A tryptophan, flanked by acidic residues on a helix, marks the site on this target, an acyl carrier protein from Cyanophyceae. The binder is a nanobody. Every structure and binding effect described here is computed, and none has been measured.

Target sequence: MSQVEILMEKIMTAEAISDKKGHEDLPSKADIQAWIVDYLADLLEIDADEIDVTVPFDGYGLDSAVAVGMTGDLEDWLGQPLDPTLLYDYPTVESFAHHLAKEFEVTA

Starting nanobody: QVQLQESGGGLVQPGGSLRLSCAASGDISRFITMGWYRQSPGKQRELVATINRPGRTEHVYSVKGRFTISRENAKNAWYLQMNSLKPEDTGVYYCHARRPGGRESWGQGTQVTVSS

Co-folded model of the target and the binder:
Amino acid sequence: MSQVEILMEKIMTAEAISDKKGHEDLPSKADIQAWIVDYLADLLEIDADEIDVTVPFDGYGLDSAVAVGMTGDLEDWLGQPLDPTLLYDYPTVESFAHHLAKEFEVTA
Amino acid sequence: QVQLQESGGGLVQPGGSLRLSCAASGDISRFITMGWYRQSPGKQRELVATINRPGRTEHVYSVKGRFTISRENAKNAWYLQMNSLKPEDTGVYYCHARRPGGRESWGQGTQVTVSS
């Protein structure tokens, strides 16, 4: 598929009419933690109970491509922009989820 | 694995209505996007509508104002209300979910036929 065809496909998707309906309920710290824990558990093929929310992400062997993918999926799930570099400042599931939940309290 | 099962398809006259349901075997509150696609004979499967976790919906232009996607997290289900149906809406309708970790789930499809 050529780059022109990829770009045209993206343009056609952007021309789809957005029908925003319903209210956004911002997820809690617990919801965000559970989501990330499930993400990591699925990725690593282990039980969610084996994920320690205080272990740094690089302690689970996540490379930068996986981290970008996770934050992209999380951004889509949250429905809000997400800076993937926050993982360097908040490198554990708990600290990252805590930071995000506090940001929702300020900007909501 | 998450399994998806469609129901509610059938034969309907032009101008009629149908409501499609998609039942999921897993907790849909964790899904990123839930949606409906359709495939007419001899054509590629195409997007019809999506709803994401916050509840934002998108509908393709050809169905806007006639179709409405919705969901019920407590029932692990989402729906497509199809009103003012036209013969060109005929096809197999598939529910679809984008799940965490790059995973996708598809239903097996339900036939919708709009004919007099």

Numbering runs sequentially along each chain, not by an antibody scheme. That tryptophan is the target's Trp77, and nearby lie Trp35, Tyr39 and several aspartates. All three nanobody CDR loops reach this surface, while CDR2 and the framework also touch target residues 17 to 19. Each mutant is made from, and compared with, the working design, meaning the best nanobody so far.

## Mutant 1

What does P54V do in CDR2?

Prediction: binding is greatly reduced, and no reliable complex emerges. The binder's Pro54 only grazes the target around Trp77, so lost contacts explain little. Its rigid ring may instead shape the loop.

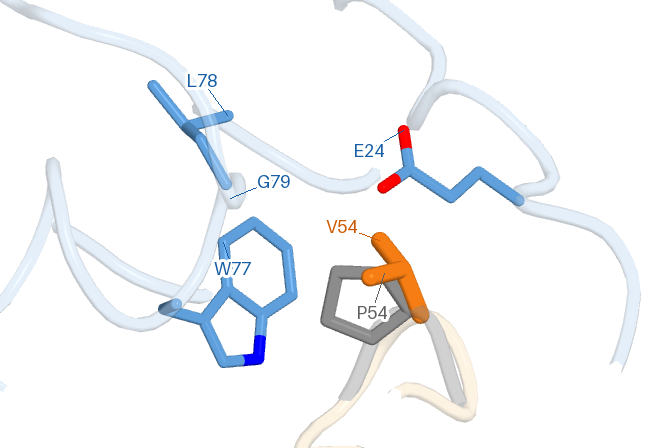
P54V laid onto the earlier pose near target Trp77 and Leu78, with the old side chain gray, the new one orange and target residues blue. The close-ups each come from a single predicted structure, whose polar contacts are dashed; the text follows the consensus of the predictions, so the two can differ.

## Mutant 2

How do S29R and I32L fare together in CDR1?

Prediction: binding is improved, and this becomes the working design. Arg29 keeps serine's backbone hydrogen bond to target Trp77. Leu32 packs against target Asp73 and Trp77, whereas isoleucine also reached Trp35 and Asp76. These contacts do not explain the gain, and neither substitution can be credited alone.

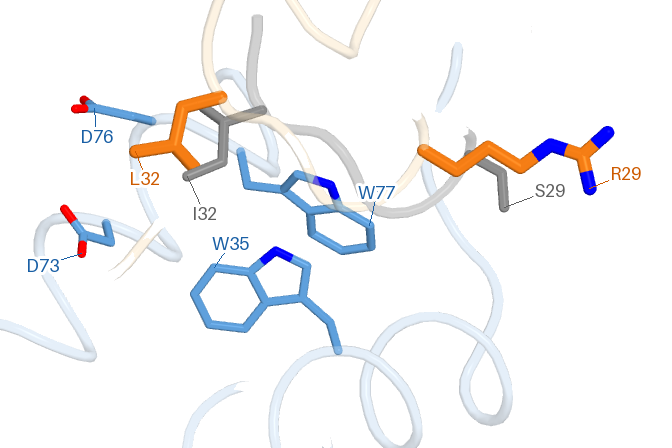
I32L and S29R beside target Trp35, Asp73, Asp76 and Trp77.

## Mutant 3

What happens with L32N, E58I and G101R, one in each CDR?

Prediction: binding is essentially unchanged, so the working design stays. Asn32 hydrogen-bonds to target Asp76 and the Asp73 backbone, and Ile58 rests on target Ala16. Arg101 adds packing on target Tyr39, Asp42 and Leu43, plus a salt bridge to Asp42. The binder's Arg30, however, loses its backbone bond to Trp35. Gains and losses may cancel.

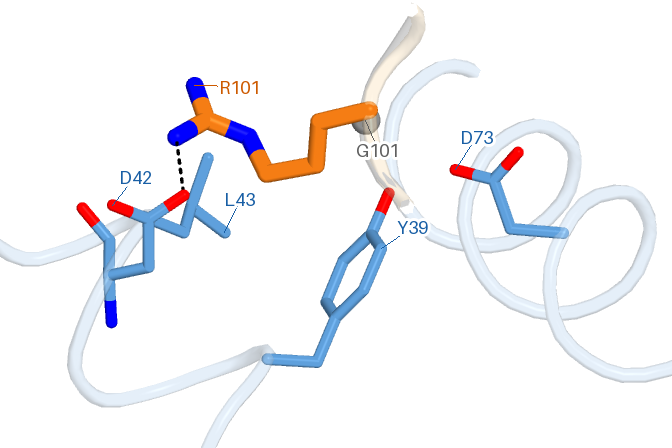
G101R near target Tyr39, Asp42, Leu43 and Asp73.

## Mutant 4

What follows from L32D with G101N?

Prediction: binding is sharply reduced, with no dependable pose. Leu32 lay against target Asp73 and Trp77, so an aspartate there could suffer charge repulsion. Asn101 may also contribute.

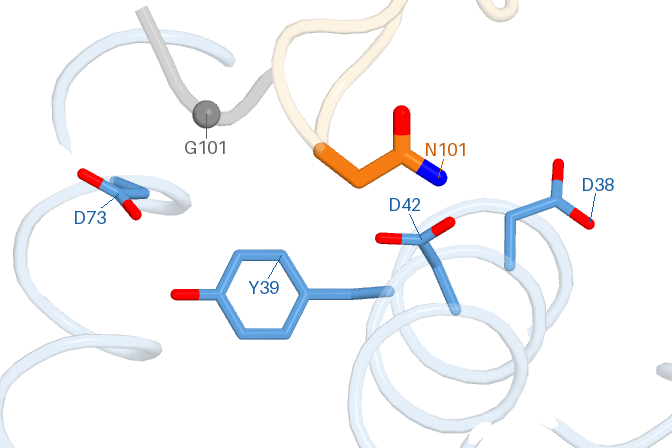
G101N near target Tyr39, Asp42 and Asp73.

## Mutant 5

How does P54V behave with Arg29 and Leu32 in place?

Prediction: binding is again greatly reduced, and the pose is uncertain. Proline still only brushes target Trp77, Leu78 and Gly79, which again suggests a role in loop shape.

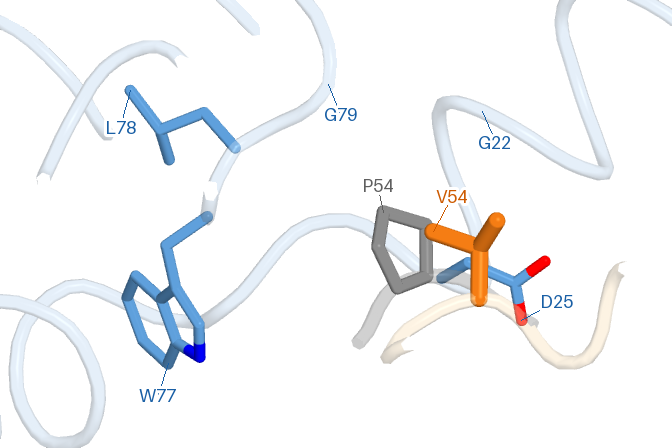
P54V near target Trp77, Leu78 and Gly79.

## Mutant 6

What do R53G and E58N do in CDR2?

Prediction: binding is much reduced, leaving no trustworthy pose. The binder's Arg53 packs on target Trp77 and hydrogen-bonds to the backbones of Asp25, Trp77 and Leu78. Glycine has no side chain to do either. Glu58 hardly touches the target, making the arginine the likelier loss.

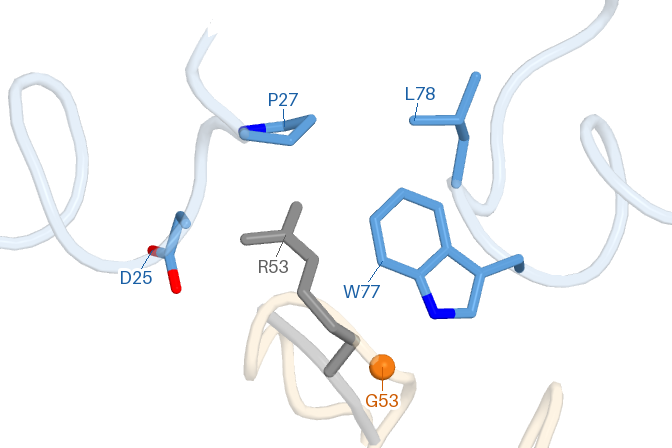
R53G beside target Asp25, Trp77 and Leu78.

## Mutant 7

How does the combination R53Y, E58D and G101A fare?

Prediction: a large reduction in binding, with no settled pose. Tyrosine lacks the several hydrogen-bond donors with which Arg53 holds the target backbone, though the other two substitutions cloud the cause.

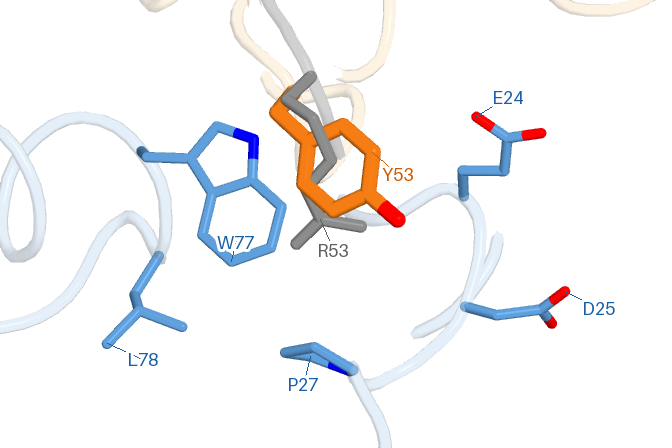
R53Y beside target Asp25, Trp77 and Leu78.

## Mutant 8

What comes of pairing R30Y with R53D?

Prediction: binding is heavily reduced, and the nanobody cannot be placed reliably. Tyr30 cannot form arginine's salt bridge to target Asp38, and Asp53 would bring negative charge toward backbone oxygens. Either could be costly.

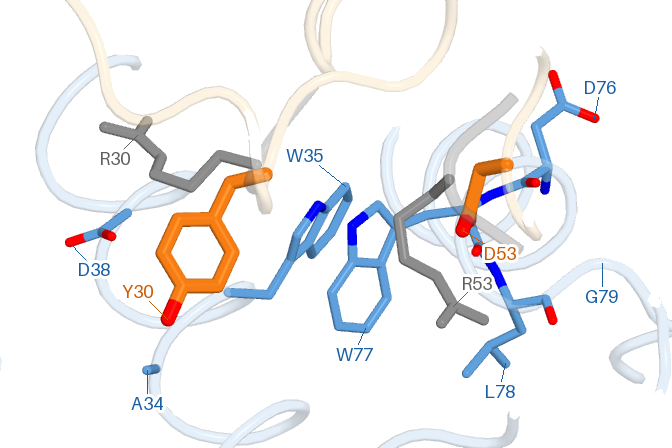
R30Y and R53D laid onto the earlier pose near target Trp35, Asp38 and Trp77.

## Mutant 9

What does R53L do alone?

Prediction: binding is greatly reduced, without a credible pose. Leucine could pack on target Trp77, but its side chain donates no hydrogen bonds. This isolated substitution suggests that a greasy contact cannot replace arginine's polar tip.

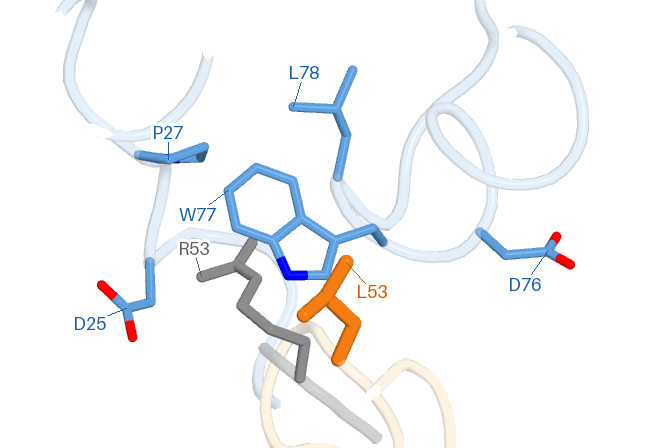
R53L laid onto the earlier pose near target Asp25, Trp77 and Leu78.

## Mutant 10

What about R53T with T57S and G101A?

Prediction: binding is steeply reduced, and the pose is unresolved. Threonine is probably too short to span Arg53's partners. The binder's Thr57 and Gly101 bonded to target Asp19 and Asp73 through their backbones, which serine and alanine could in principle still do.

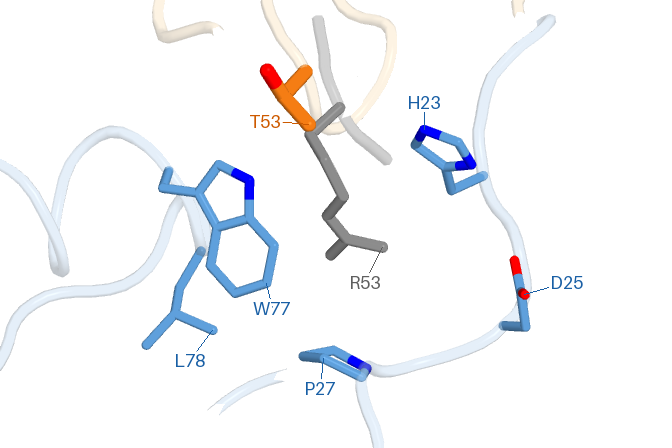
R53T beside target Asp25, Trp77 and Leu78.

## Mutant 11

How do P100K and E104F affect CDR3?

Prediction: binding is much reduced, with no convincing complex. The binder's Pro100 lies against target Trp35 and Tyr39, and a flexible, charged lysine may suit those rings poorly. Glu104 had no lasting contact, but its replacement could also matter.

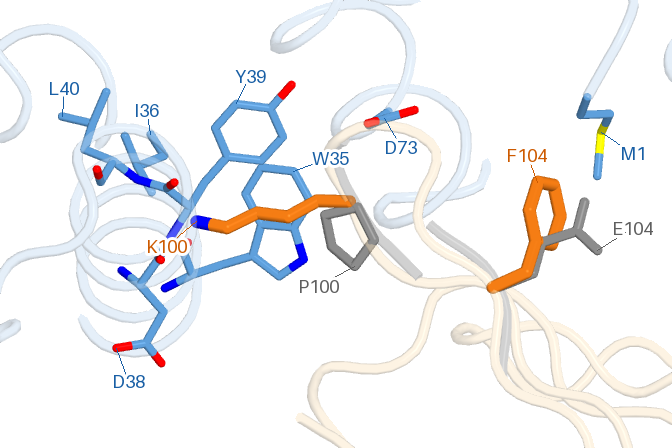
P100K and E104F laid onto the earlier pose near target Trp35 and Tyr39.

## Mutant 12

What does R53Y do by itself?

Prediction: binding is sharply reduced, again without a reliable pose. This substitution alone is enough to account for mutant 7's result. An aromatic ring beside target Trp77 apparently cannot make up for arginine's hydrogen bonds.

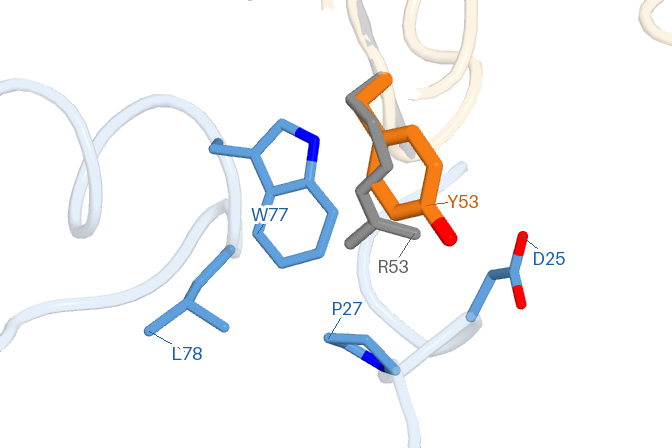
R53Y laid onto the earlier pose near target Asp25, Trp77 and Leu78.

## Mutant 13

What does G101L do in CDR3?

Prediction: binding is greatly improved, giving a new working design. Leu101 keeps glycine's backbone hydrogen bond to target Asp73 and adds packing on Tyr39, Asp42 and Leu43, while the pose shifts. It probably covers a largely nonpolar patch that glycine left bare. Arginine reached this patch in mutant 3 without a net gain, but carried a charge and came with other substitutions.

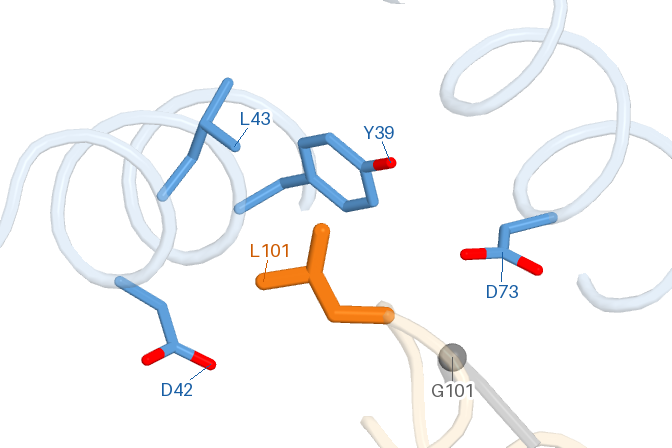
G101L beside target Tyr39, Asp42, Leu43 and Asp73.

## Mutant 14

What results from F31Y, R56I and L101Y?

Prediction: binding is greatly reduced. The pose moves, and Tyr101 keeps its contacts with target Tyr39, Leu43 and Asp73 but no longer packs on Asp42. Ile56 picks up target Gly22, while Tyr31, like phenylalanine, only skims Trp77. The ring at 101 may fit less well than leucine, though it is not tested alone.

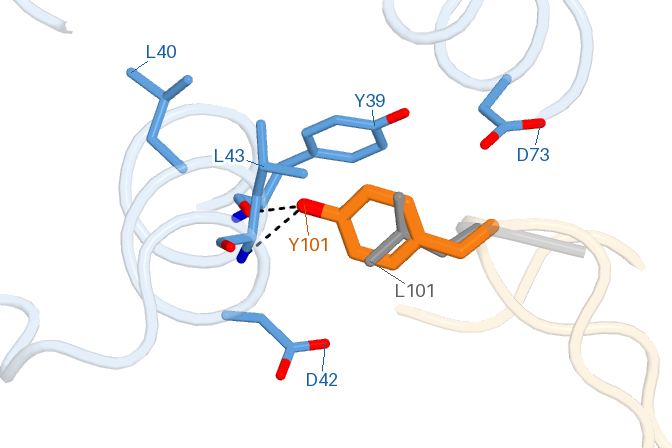
L101Y near target Tyr39, Asp42 and Leu43, with the old binder laid onto the new pose.

## Mutant 15

What effect does R29I have in CDR1?

Prediction: binding is about the same, and Arg29 stays. The pose shifts, but the hydrogen bond to target Trp77 persists, since it uses the binder's backbone.

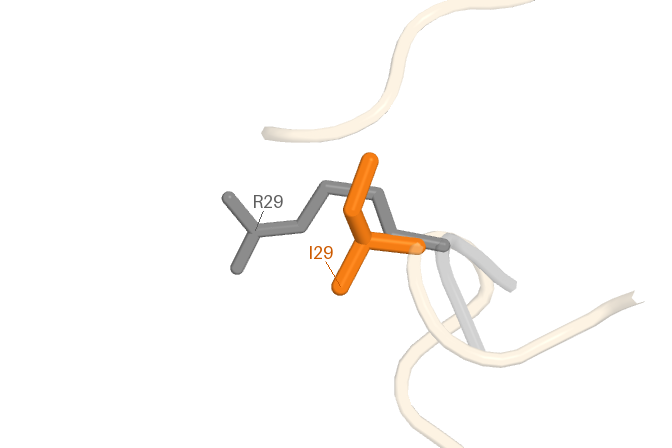
R29I, with no target residue close enough to draw.

## Mutant 16

How do R30H, F31W and R103K fare together?

Prediction: binding is improved, and all three enter the working design. Arg30 packed on target Trp35 and formed a salt bridge with Asp38. His30 packs on Ala34, Trp35 and Asp38, and hydrogen-bonds to Asp38 and, through backbone, to Trp35. Trp31 still only grazes target Trp77, and Lys103 preserves the salt bridge to Asp42. Histidine's broader fit is a plausible cause, but is not isolated.

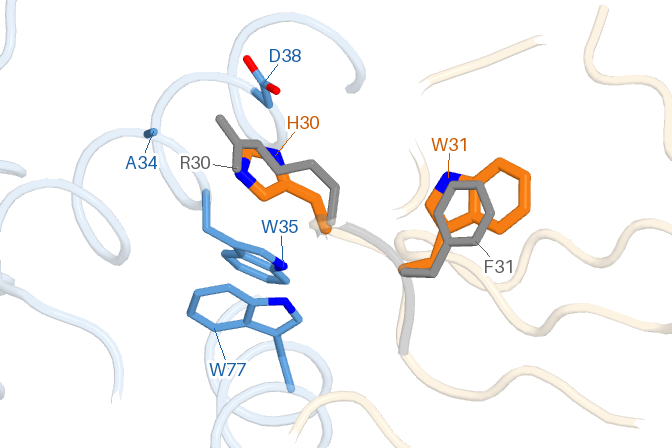
R30H and F31W near target Ala34, Trp35, Asp38 and Trp77.

## Mutant 17

What does R29M do?

Prediction: binding is effectively unchanged, so Arg29 is retained. Methionine keeps the same backbone bond to target Trp77, again suggesting that this side chain matters little.

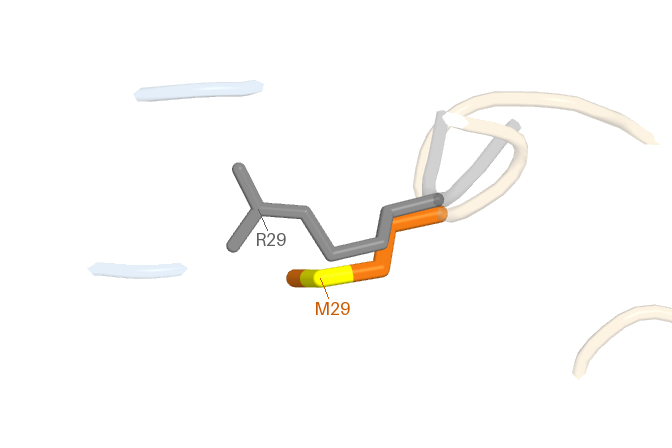
R29M, with no target residue near enough to show.

## Mutant 18

What follows from R98P and L101W in CDR3?

Prediction: binding is severely reduced, and no pose is dependable. Proline removes Arg98's salt bridge to target Asp76 and may distort the loop. Tryptophan may also be too bulky for leucine's place against target Tyr39 and Leu43.

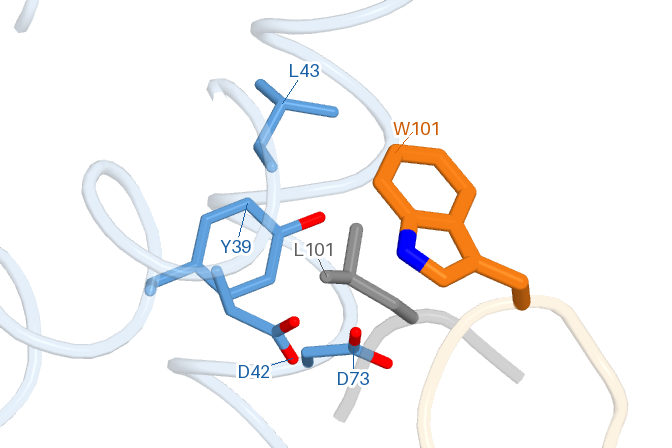
L101W laid onto the earlier pose near target Tyr39, Asp42 and Leu43.

## Mutant 19

What do P54F, G55S and G102S do together?

Prediction: binding is greatly reduced. Phe54 gains packing on target Asp25, Leu78 and Gly79, and neither serine adds a firm contact. The pose shifts, and the binder's Arg53 loses its hydrogen bond to the Leu78 backbone. As with valine, replacing Pro54 may unsettle the loop, though losing two glycines could contribute.

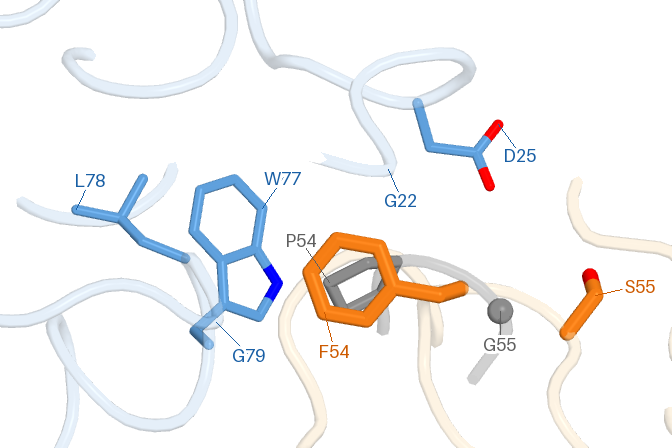
P54F and G55S near target Asp25, Trp77, Leu78 and Gly79.

## What this target wants

The best design is mutant 16, carrying S29R, R30H, F31W, I32L, G101L and R103K. Its predicted binding is greatly improved over the start, and its interface is modelled with confidence.

Final nanobody: QVQLQESGGGLVQPGGSLRLSCAASGDIRHWLTMGWYRQSPGKQRELVATINRPGRTEHVYSVKGRFTISRENAKNAWYLQMNSLKPEDTGVYYCHARRPLGKESWGQGTQVTVSS

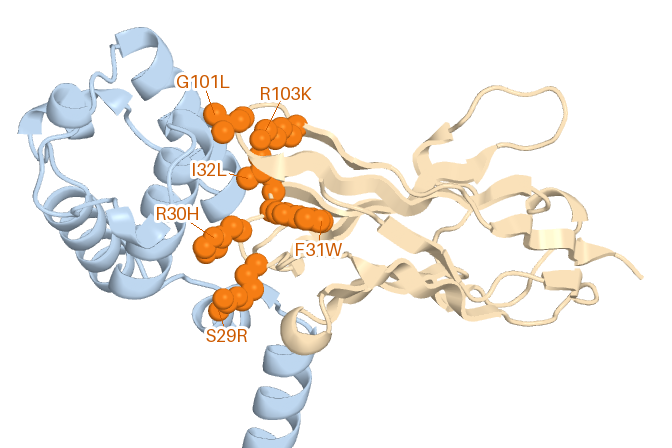
The final complex, with the target pale blue, the binder pale orange and side chains that differ from the start as orange spheres.

The predictions favor arginine at binder position 53, lying on target Trp77 and bonding to the surrounding backbone. They favor compact nonpolar side chains on the target's aromatic surfaces: Leu32 on Trp77, Pro100 on Trp35 and Tyr39, and especially Leu101 on Tyr39 and Leu43. The target's aspartates take polar or positive partners, with His30 at Asp38, Arg98 at Asp76 and Lys103 at Asp42. Position 29 tolerates varied side chains because it works through its backbone.

The clearest changes to avoid are replacing Arg53 or Pro54. Aspartate at 32, large aromatics at 101 and the loss of Arg98 or Pro100 also look unfavorable, though each appears only alongside other substitutions.